# An antibody Fv against the aromatic face of CspD

A lone tryptophan, flanked by phenylalanines and lysines, marks the site examined here on the bacterial cold shock-like protein CspD. Edits to an antibody Fv were tried in turn, and each candidate was compared with the incumbent, the best design up to that point. All structures and changes in binding were computed, and none was measured.

Target sequence: METGTVKWFNNAKGFGFICPAGGGEDIFAHYSTIQMDGYRTLKAGQKVNFSVHQGPKGNHASLIVPLEEGAKSKKSDPISS

Starting Fv: VH: EVQLVESGGGLVQPGGSLRLSCAASGYTSKYDIYNWVRQAPGKGLEWMGWIFVYNDETIYADSVKGRFTFSLDTSKSTAYLQMNSLRAEDTAVYYCARDNGANNYDYWGQGTLVTVSS VL: DIQMTQSPSSLSASVGDRVTITCKASQNIDNELAWYQQKPGKAPKALIYSASSLASGVPYRFSGSGSGTDFTLTISSLQPEDFATYYCQQQDNALETFGQGTKVEIK

In silico complex, binder last:
Amino acid sequence: METGTVKWFNNAKGFGFICPAGGGEDIFAHYSTIQMDGYRTLKAGQKVNFSVHQGPKGNHASLIVPLEEGAKSKKSDPISS
Amino acid sequence: EVQLVESGGGLVQPGGSLRLSCAASGYTSKYDIYNWVRQAPGKGLEWMGWIFVYNDETIYADSVKGRFTFSLDTSKSTAYLQMNSLRAEDTAVYYCARDNGANNYDYWGQGTLVTVSS
Amino acid sequence: DIQMTQSPSSLSASVGDRVTITCKASQNIDNELAWYQQKPGKAPKALIYSASSLASGVPYRFSGSGSGTDFTLTISSLQPEDFATYYCQQQDNALETFGQGTKVEIK
Repeated sequence: METGTVKWFNNAKGFGFICPAGGGEDIFAHYSTIQMDGYRTLKAGQKVNFSVHQGPKGNHASLIVPLEEGAKSKKSDPISS
Repeated sequence: EVQLVESGGGLVQPGGSLRLSCAASGYTSKYDIYNWVRQAPGKGLEWMGWIFVYNDETIYADSVKGRFTFSLDTSKSTAYLQMNSLRAEDTAVYYCARDNGANNYDYWGQGTLVTVSS
Repeated sequence: DIQMTQSPSSLSASVGDRVTITCKASQNIDNELAWYQQKPGKAPKALIYSASSLASGVPYRFSGSGSGTDFTLTISSLQPEDFATYYCQQQDNALETFGQGTKVEIK
């Protein structure tokens, strides 16, 4: 796993990007790969551990583990396609 | 300066098909999200869905799912709306609006009118 | 689906009046709400996002407030150019639904 910081995350759309601590391209983050209870979301500036999977459009996070978590929400997970 | 220009509207018979374009000029990025919003004459705004530039992921409103398809040509900075099996209730002005991930629809096109009539 | 209900459907007011428009969500959307202005024959224009954050270039007479399910757009001193229809939009989930609109007519 690598360490990174969330660049931005859009709750309505359920995705965003992570800046790896080691540098390199931003990593696409989908809400479905976030390991947390309840409402799966991230915040800009949040630190995470993540695994990378290489996809046809670029690197994706295959697993995201928040390191310093914000409060969990009682709302459902965001809708995704 | 960012501008969005919709085109391709016109008169079409029920059951017909039409492709709309939303051409962006100025700054674009892989974070761009193109939303399609329509407005029937004298009616309110109806959100139709979006397409994400990064991975072509789409979401459709139930009212258009199965009949309408969003696509992109990133080499032309253009989003497309393919409309099939058109009905009279699809008569509207069609807008594209761009969000760069912050949920701010800061850029709207002028709209293009689609009229579905015999 | 999150339903957005605006009130009133229309109103008439004089230049200089304080105008208040409300928007109710069918469930908690935190602060994930935007307001738009649409003048006849024009595309919508963003006024407020995140319930209370003023969009770039929007006059300070516009303000937004609220959280959870109840939201308010206020025009502190109505101007002739504020004749328009106003829409709220929830941005809490991917369906991003609009309210039905509020038409503001200037006497």

Residues are numbered sequentially along each chain, without an antibody numbering scheme. The starting Fv could not be placed reliably on the target.

## CDR-H1, CDR-H2 and the aromatic face

Heavy-chain E57M + light-chain I29N came out ahead in the prediction and became the incumbent. The Fv now settled into a defined position, with heavy-chain M57, in CDR-H2, resting against target F15 and F28. Light-chain N29, in CDR-L1, made no consistent contact. A flexible, nonpolar methionine plausibly suited those rings better than a charged glutamate, although the edits were not tested separately.

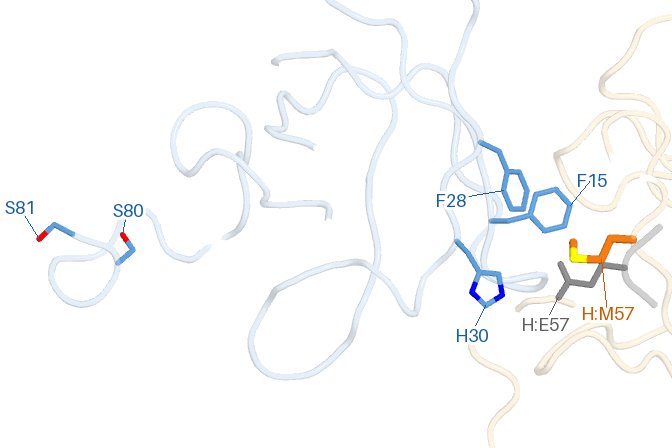
Heavy-chain E57M near target F15, F28 and H30, with the old side chain gray, the new one orange and target residues blue. Here and below, any dashes link polar atoms that lie close in one sampled model; only those that persist from model to model count as bonds in the text.

Heavy-chain I33D + F52L was a far poorer predicted binder and was discarded. Heavy-chain I33, in CDR-H1, had lain against target K13 and F15, while heavy-chain F52, in CDR-H2, had met target F15, F17 and F28. Afterwards the Fv had no reliable placement. Adding a charge and removing a ring could each have disrupted this largely nonpolar patch.

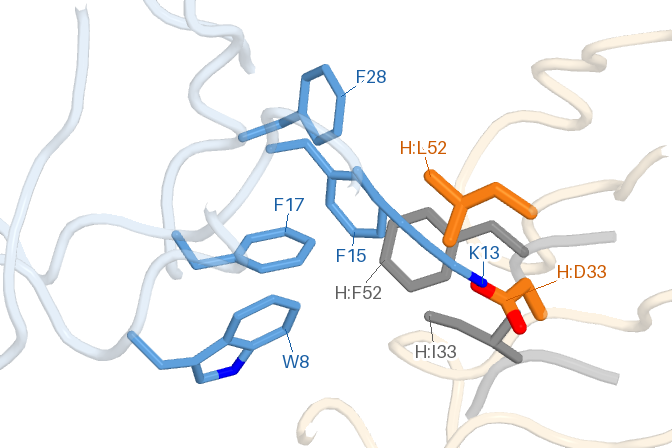
Heavy-chain F52L and I33D with target K13, F15, F17 and F28.

Heavy-chain Y31W was expected to hurt greatly and was not kept. The CDR-H1 tyrosine had leaned on target W8 and F17 and hydrogen-bonded to target D26; with tryptophan, the model found no dependable binding mode. The larger ring, which lacks a hydroxyl, probably could not reproduce that combination of fit and polar contact.

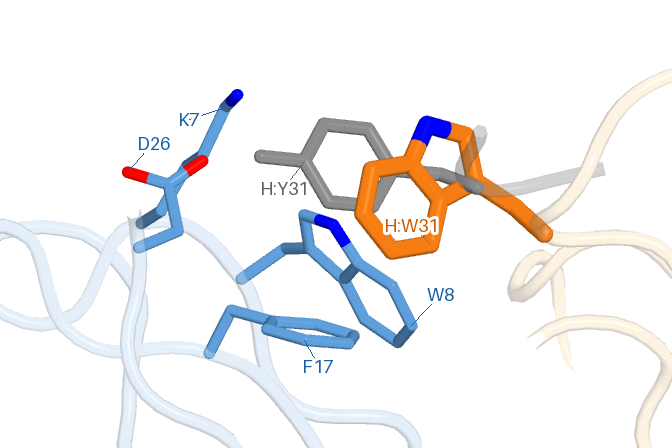
Heavy-chain Y31W with target K7, W8, F17 and D26.

Heavy-chain Y54I + light-chain A94M was predicted to destabilize the complex severely, so the incumbent stayed. Heavy-chain Y54, in CDR-H2, had covered target F17 and F28, and light-chain A94, in CDR-L3, had shared a backbone hydrogen bond with target A12. The candidate's position became uncertain. Loss of the ring or crowding by methionine might have been responsible.

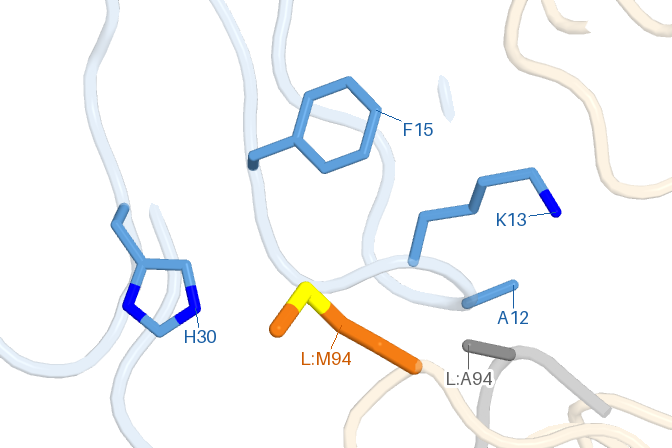
Light-chain A94M with target A12, K13, F15 and H30.

With heavy-chain M57Y, predicted binding was reduced, and methionine was retained. Tyrosine still touched target F28 and hydrogen-bonded to target H30, but gave up target F15. Although heavy-chain N35 gained a bond to target K13, heavy-chain Y54, N55 and G101 lost contacts with target F28, K57 and N10, respectively. The rigid ring seemingly made its own bond at its neighbours' expense.

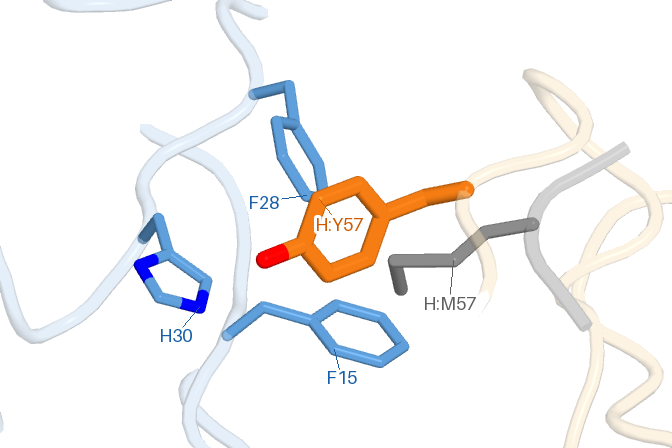
Heavy-chain M57Y with target F15, F28 and H30.

Heavy-chain Y54Q + G101R came out behind in the prediction and was dropped. Glutamine kept the contact with target F17 but no longer reached target F28. In CDR-H3, arginine lay against target W8, whereas glycine had offered a backbone hydrogen bond to target N10. Heavy-chain N55 also left target K57. New contacts elsewhere, including light-chain Q91 with target A12, apparently did not compensate.

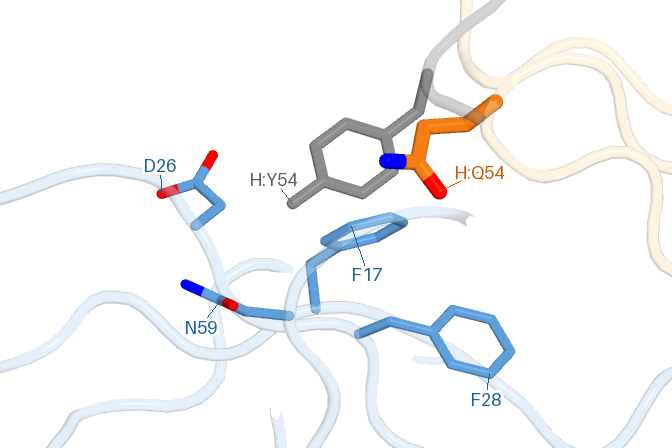
Heavy-chain Y54Q with target F17, D26, F28 and N59.

Heavy-chain N55D + light-chain D92S was expected to hurt substantially and was set aside. Heavy-chain N55, in CDR-H2, had rested against target K57 and bonded to it through the backbone, while light-chain D92, in CDR-L3, had only grazed target A12. An aspartate near a lysine might look attractive, yet no trustworthy complex emerged. The earlier contacts did not explain so large a loss.

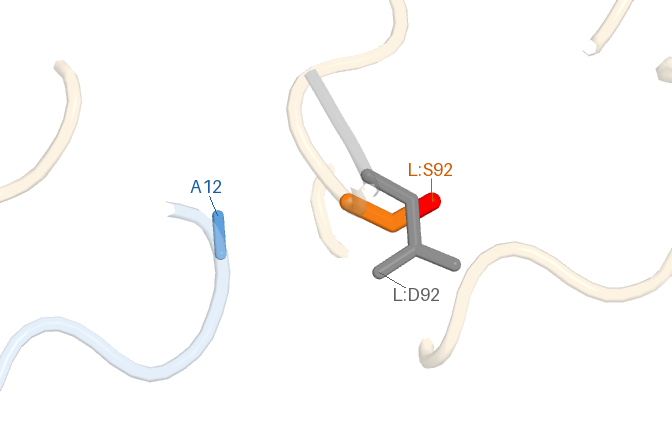
Light-chain D92S near target A12, with the variant laid onto the earlier design's pose.

## The CDR3 loops and the rim of the aromatic face

Heavy-chain D99E improved predicted binding and was carried forward. Both acids at this CDR-H3 position formed a salt bridge with target K13, but the Fv shifted with glutamate. Heavy-chain A102 came against target W8, and heavy-chain N103 lost its hydrogen bond to target N10. The extra methylene may have preserved the charge pair while allowing the loop a better seat.

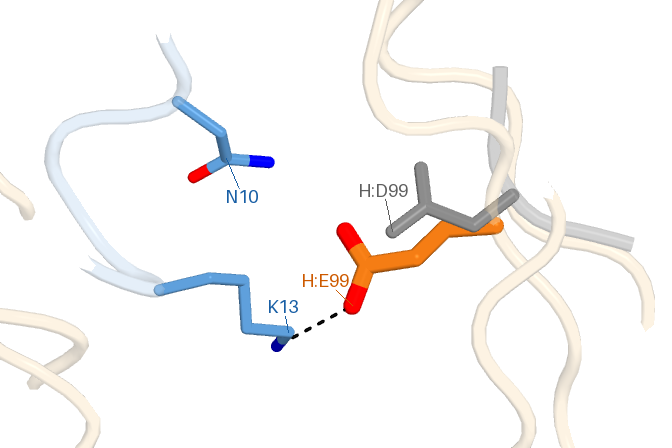
Heavy-chain D99E with target N10 and K13.

Heavy-chain Y54F was a better predicted binder and replaced the incumbent. Phenylalanine kept tyrosine's contacts with target F17 and F28 and added target G58, while heavy-chain N55 gained a hydrogen bond to target H60. The hydroxyl had shown no bonding partner on the target, and removing it probably let the ring nestle closer to the loop carrying target G58.

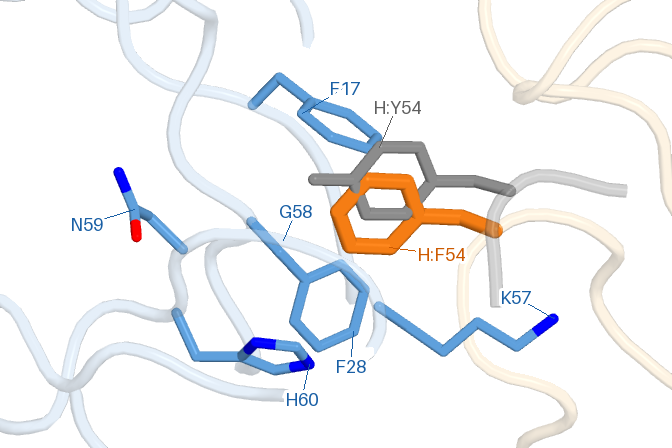
Heavy-chain Y54F with target F17, F28, G58 and H60.

For heavy-chain Y31F + F52Y, predicted binding was sharply reduced, and neither edit was kept. The Fv could no longer be positioned with any certainty. The first edit removed the hydroxyl from a residue that had hydrogen-bonded to target K7 and D26. The second introduced one among target F15, F17 and F28. Either mismatch in polarity could have contributed.

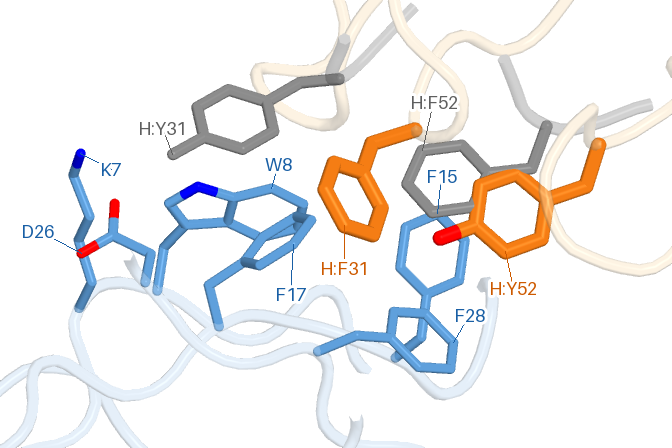
Heavy-chain F52Y and Y31F with target K7, W8, F15, F17, D26 and F28.

Heavy-chain A102V + N104R was predicted to destabilize the complex and was rejected. In CDR-H3, alanine had touched target W8 and asparagine had brushed target N10, but neither larger replacement held a contact. Heavy-chain N103 regained its bond to target N10, while the heavy-chain K30 salt bridge to target D26 and the light-chain E32 contact with target A12 disappeared. The added bulk may have displaced the loop.

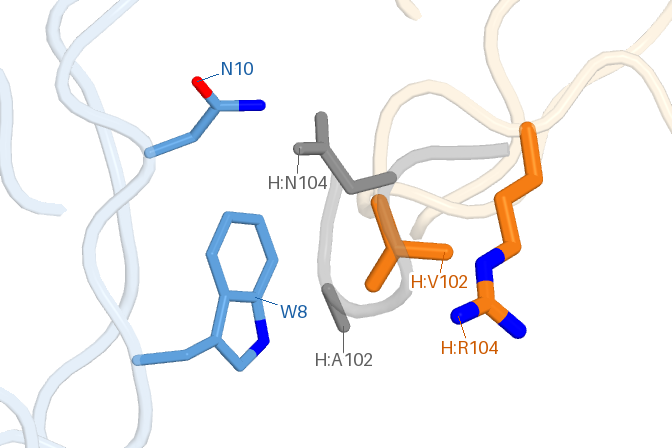
Heavy-chain A102V and N104R with target W8 and N10.

Heavy-chain D106L + light-chain Q91N was expected to help and became the incumbent. In CDR-L3, glutamine had only skimmed target A12; the shorter asparagine sat against it and hydrogen-bonded to target K13. Heavy-chain N104 gained a bond to target N10, although heavy-chain W50 and M57 lost touch with target F15 and H30, respectively. Heavy-chain position 106 made no steady contact before or after, so asparagine offered the more direct explanation, but an indirect contribution from leucine remained possible.

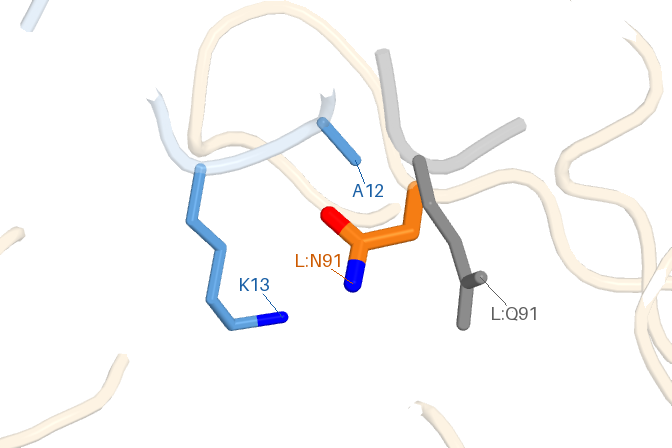
Light-chain Q91N with target A12 and K13.

## The light-chain loops and their heavy-chain partners

Light-chain N29I + N93S was a poorer predicted binder and was not adopted. In the incumbent, light-chain N29 had by now acquired a backbone hydrogen bond to target K75, which isoleucine did not keep. Serine in CDR-L3 lost the backbone bond that light-chain N93 had made with target A12, and light-chain E32 and N91 also left that alanine. Since the lost bonds involved backbone atoms, a change in loop shape or position seemed likely.

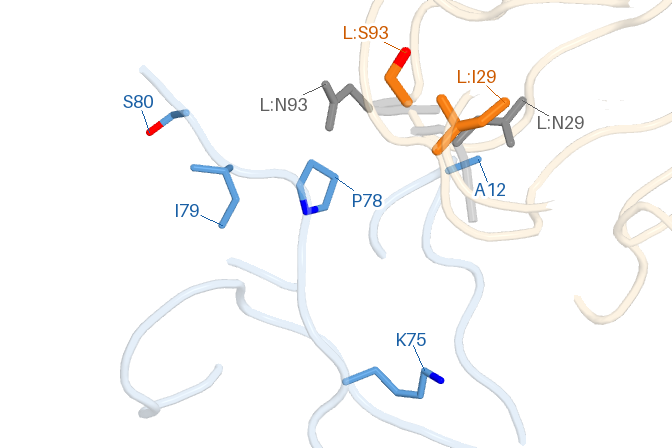
Light-chain N93S and N29I with target A12, K75, P78, I79 and S80.

Light-chain L54R + N93S left predicted binding essentially unchanged, and the incumbent stood. Light-chain position 54, in CDR-L2, did not engage the target with either side chain. This time serine preserved the backbone bond to target A12. That tolerance suggested that N29I, alone or in combination, had caused the preceding loss.

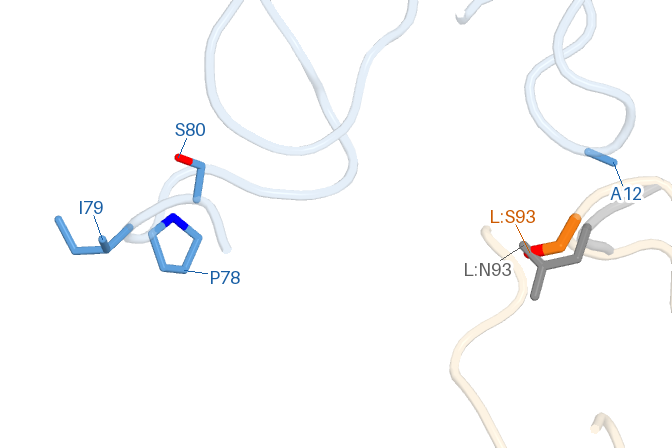
Light-chain N93S with target A12, P78, I79 and S80.

Heavy-chain F52Y + light-chain E32Q came out far behind in the prediction and was discarded. Tyrosine still met target F15, F17 and F28, and glutamine, in CDR-L1, still met target A12. The losses lay elsewhere: heavy-chain K30 with target D26, heavy-chain N55 with target H60, and light-chain D30 with target K75. Other contacts appeared at target H30 and K13. Both candidates carrying F52Y had fared very poorly, which cast suspicion on the added hydroxyl without isolating it.

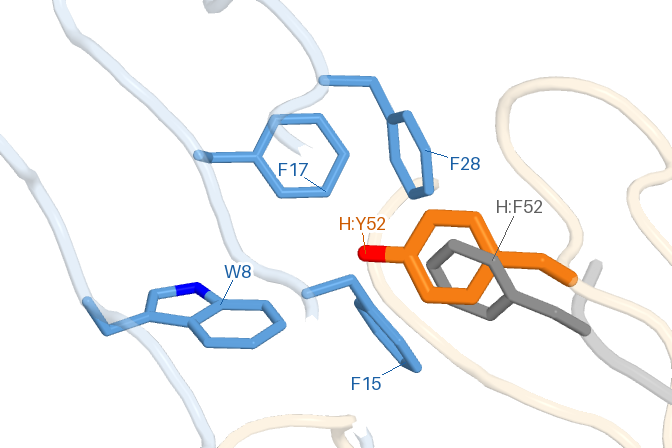
Heavy-chain F52Y with target W8, F15, F17 and F28.

Heavy-chain F54Y + light-chain N29I reduced predicted binding, so both reversions were dropped. Tyrosine held target F17 and F28 but lost target G58, and the bond from heavy-chain N55 to target H60 vanished, mirroring the earlier gain from phenylalanine. Isoleucine again lacked the backbone bond to target K75, and light-chain E32 again left target A12. Both edits may therefore have contributed.

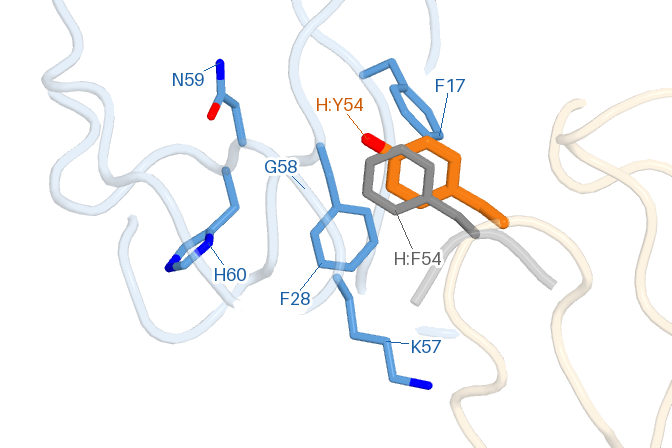
Heavy-chain F54Y with target F17, F28, G58 and H60.

Light-chain L54R alone was predicted to make no appreciable difference and was not carried forward. Neither leucine nor arginine made a lasting contact, and the loss of the contact between light-chain D30 and target K75 had no evident cost. The position appeared too remote for its charge to matter.

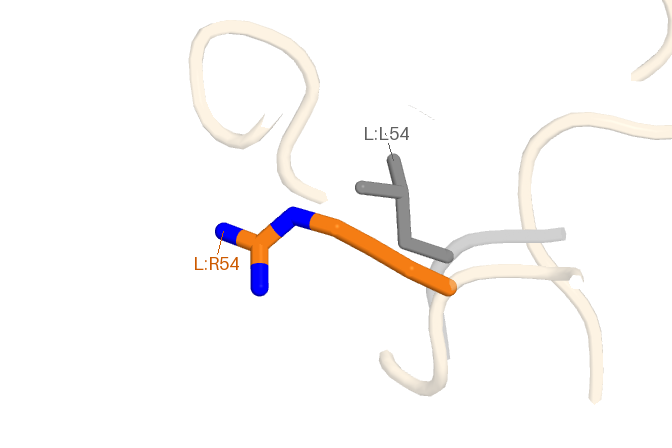
Light-chain L54R, with no target residue close enough to be drawn.

Heavy-chain E99D + light-chain N91D was expected to hurt, leaving the incumbent in place. Heavy-chain D99 kept the salt bridge to target K13, and light-chain D91 formed another where asparagine had made a hydrogen bond. Heavy-chain W50 also regained target F15. The extra charge pair thus brought no net benefit. Shortening heavy-chain E99 undid an earlier improvement, and clustering acids around one lysine may have added repulsion or a desolvation cost.

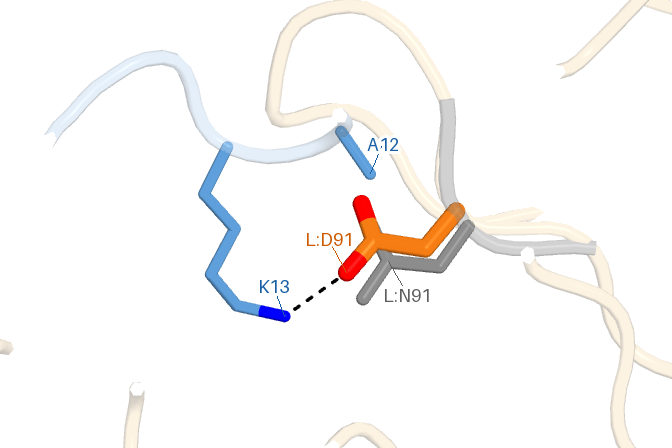
Light-chain N91D with target A12 and K13.

## The assembled interface

The best design overall carried heavy-chain Y54F + E57M + D99E + D106L and light-chain I29N + Q91N. It was a far better predicted binder than the starting Fv, and its interface was modelled with confidence.

Final Fv: VH: EVQLVESGGGLVQPGGSLRLSCAASGYTSKYDIYNWVRQAPGKGLEWMGWIFVFNDMTIYADSVKGRFTFSLDTSKSTAYLQMNSLRAEDTAVYYCARENGANNYLYWGQGTLVTVSS VL: DIQMTQSPSSLSASVGDRVTITCKASQNNDNELAWYQQKPGKAPKALIYSASSLASGVPYRFSGSGSGTDFTLTISSLQPEDFATYYCQQNDNALETFGQGTKVEIK

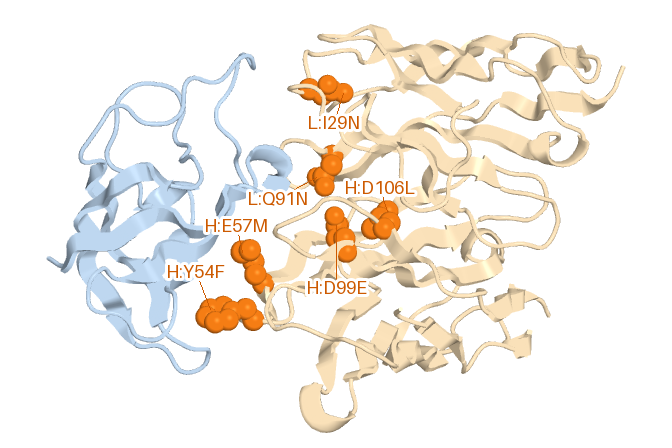
The whole final complex, with the target pale blue, the binder pale orange and side chains that differ from the start as orange spheres.

The predictions favored a nonpolar cover for target F15, F17 and F28, supplied by heavy-chain I33, F52, F54 and M57. Phenylalanine outperformed tyrosine at heavy-chain position 54, as did methionine at 57. At the polar edge, heavy-chain Y31 combined a ring against target W8 and F17 with hydrogen bonds to target K7 and D26, beside the salt bridge from heavy-chain K30 to target D26.

Around target K13, the preferred arrangement used the longer acid at heavy-chain E99, together with light-chain E96 and a short, neutral amide at light-chain N91. Compact residues at heavy-chain G101 and A102 fitted beside target N10 and W8, and the backbone of light-chain N93 and A94 held target A12. Heavy-chain N55 and D56 engaged target K57, while light-chain N29 and D92 engaged target K75.

The predictions argued against tryptophan at heavy-chain position 31. With less certainty, because the edits came in pairs, they also disfavored removing rings from the aromatic cover, adding polarity at heavy-chain positions 33 and 52, enlarging CDR-H3 residues beside target W8, restoring isoleucine at light-chain position 29, and adding acids merely because a target lysine lay nearby.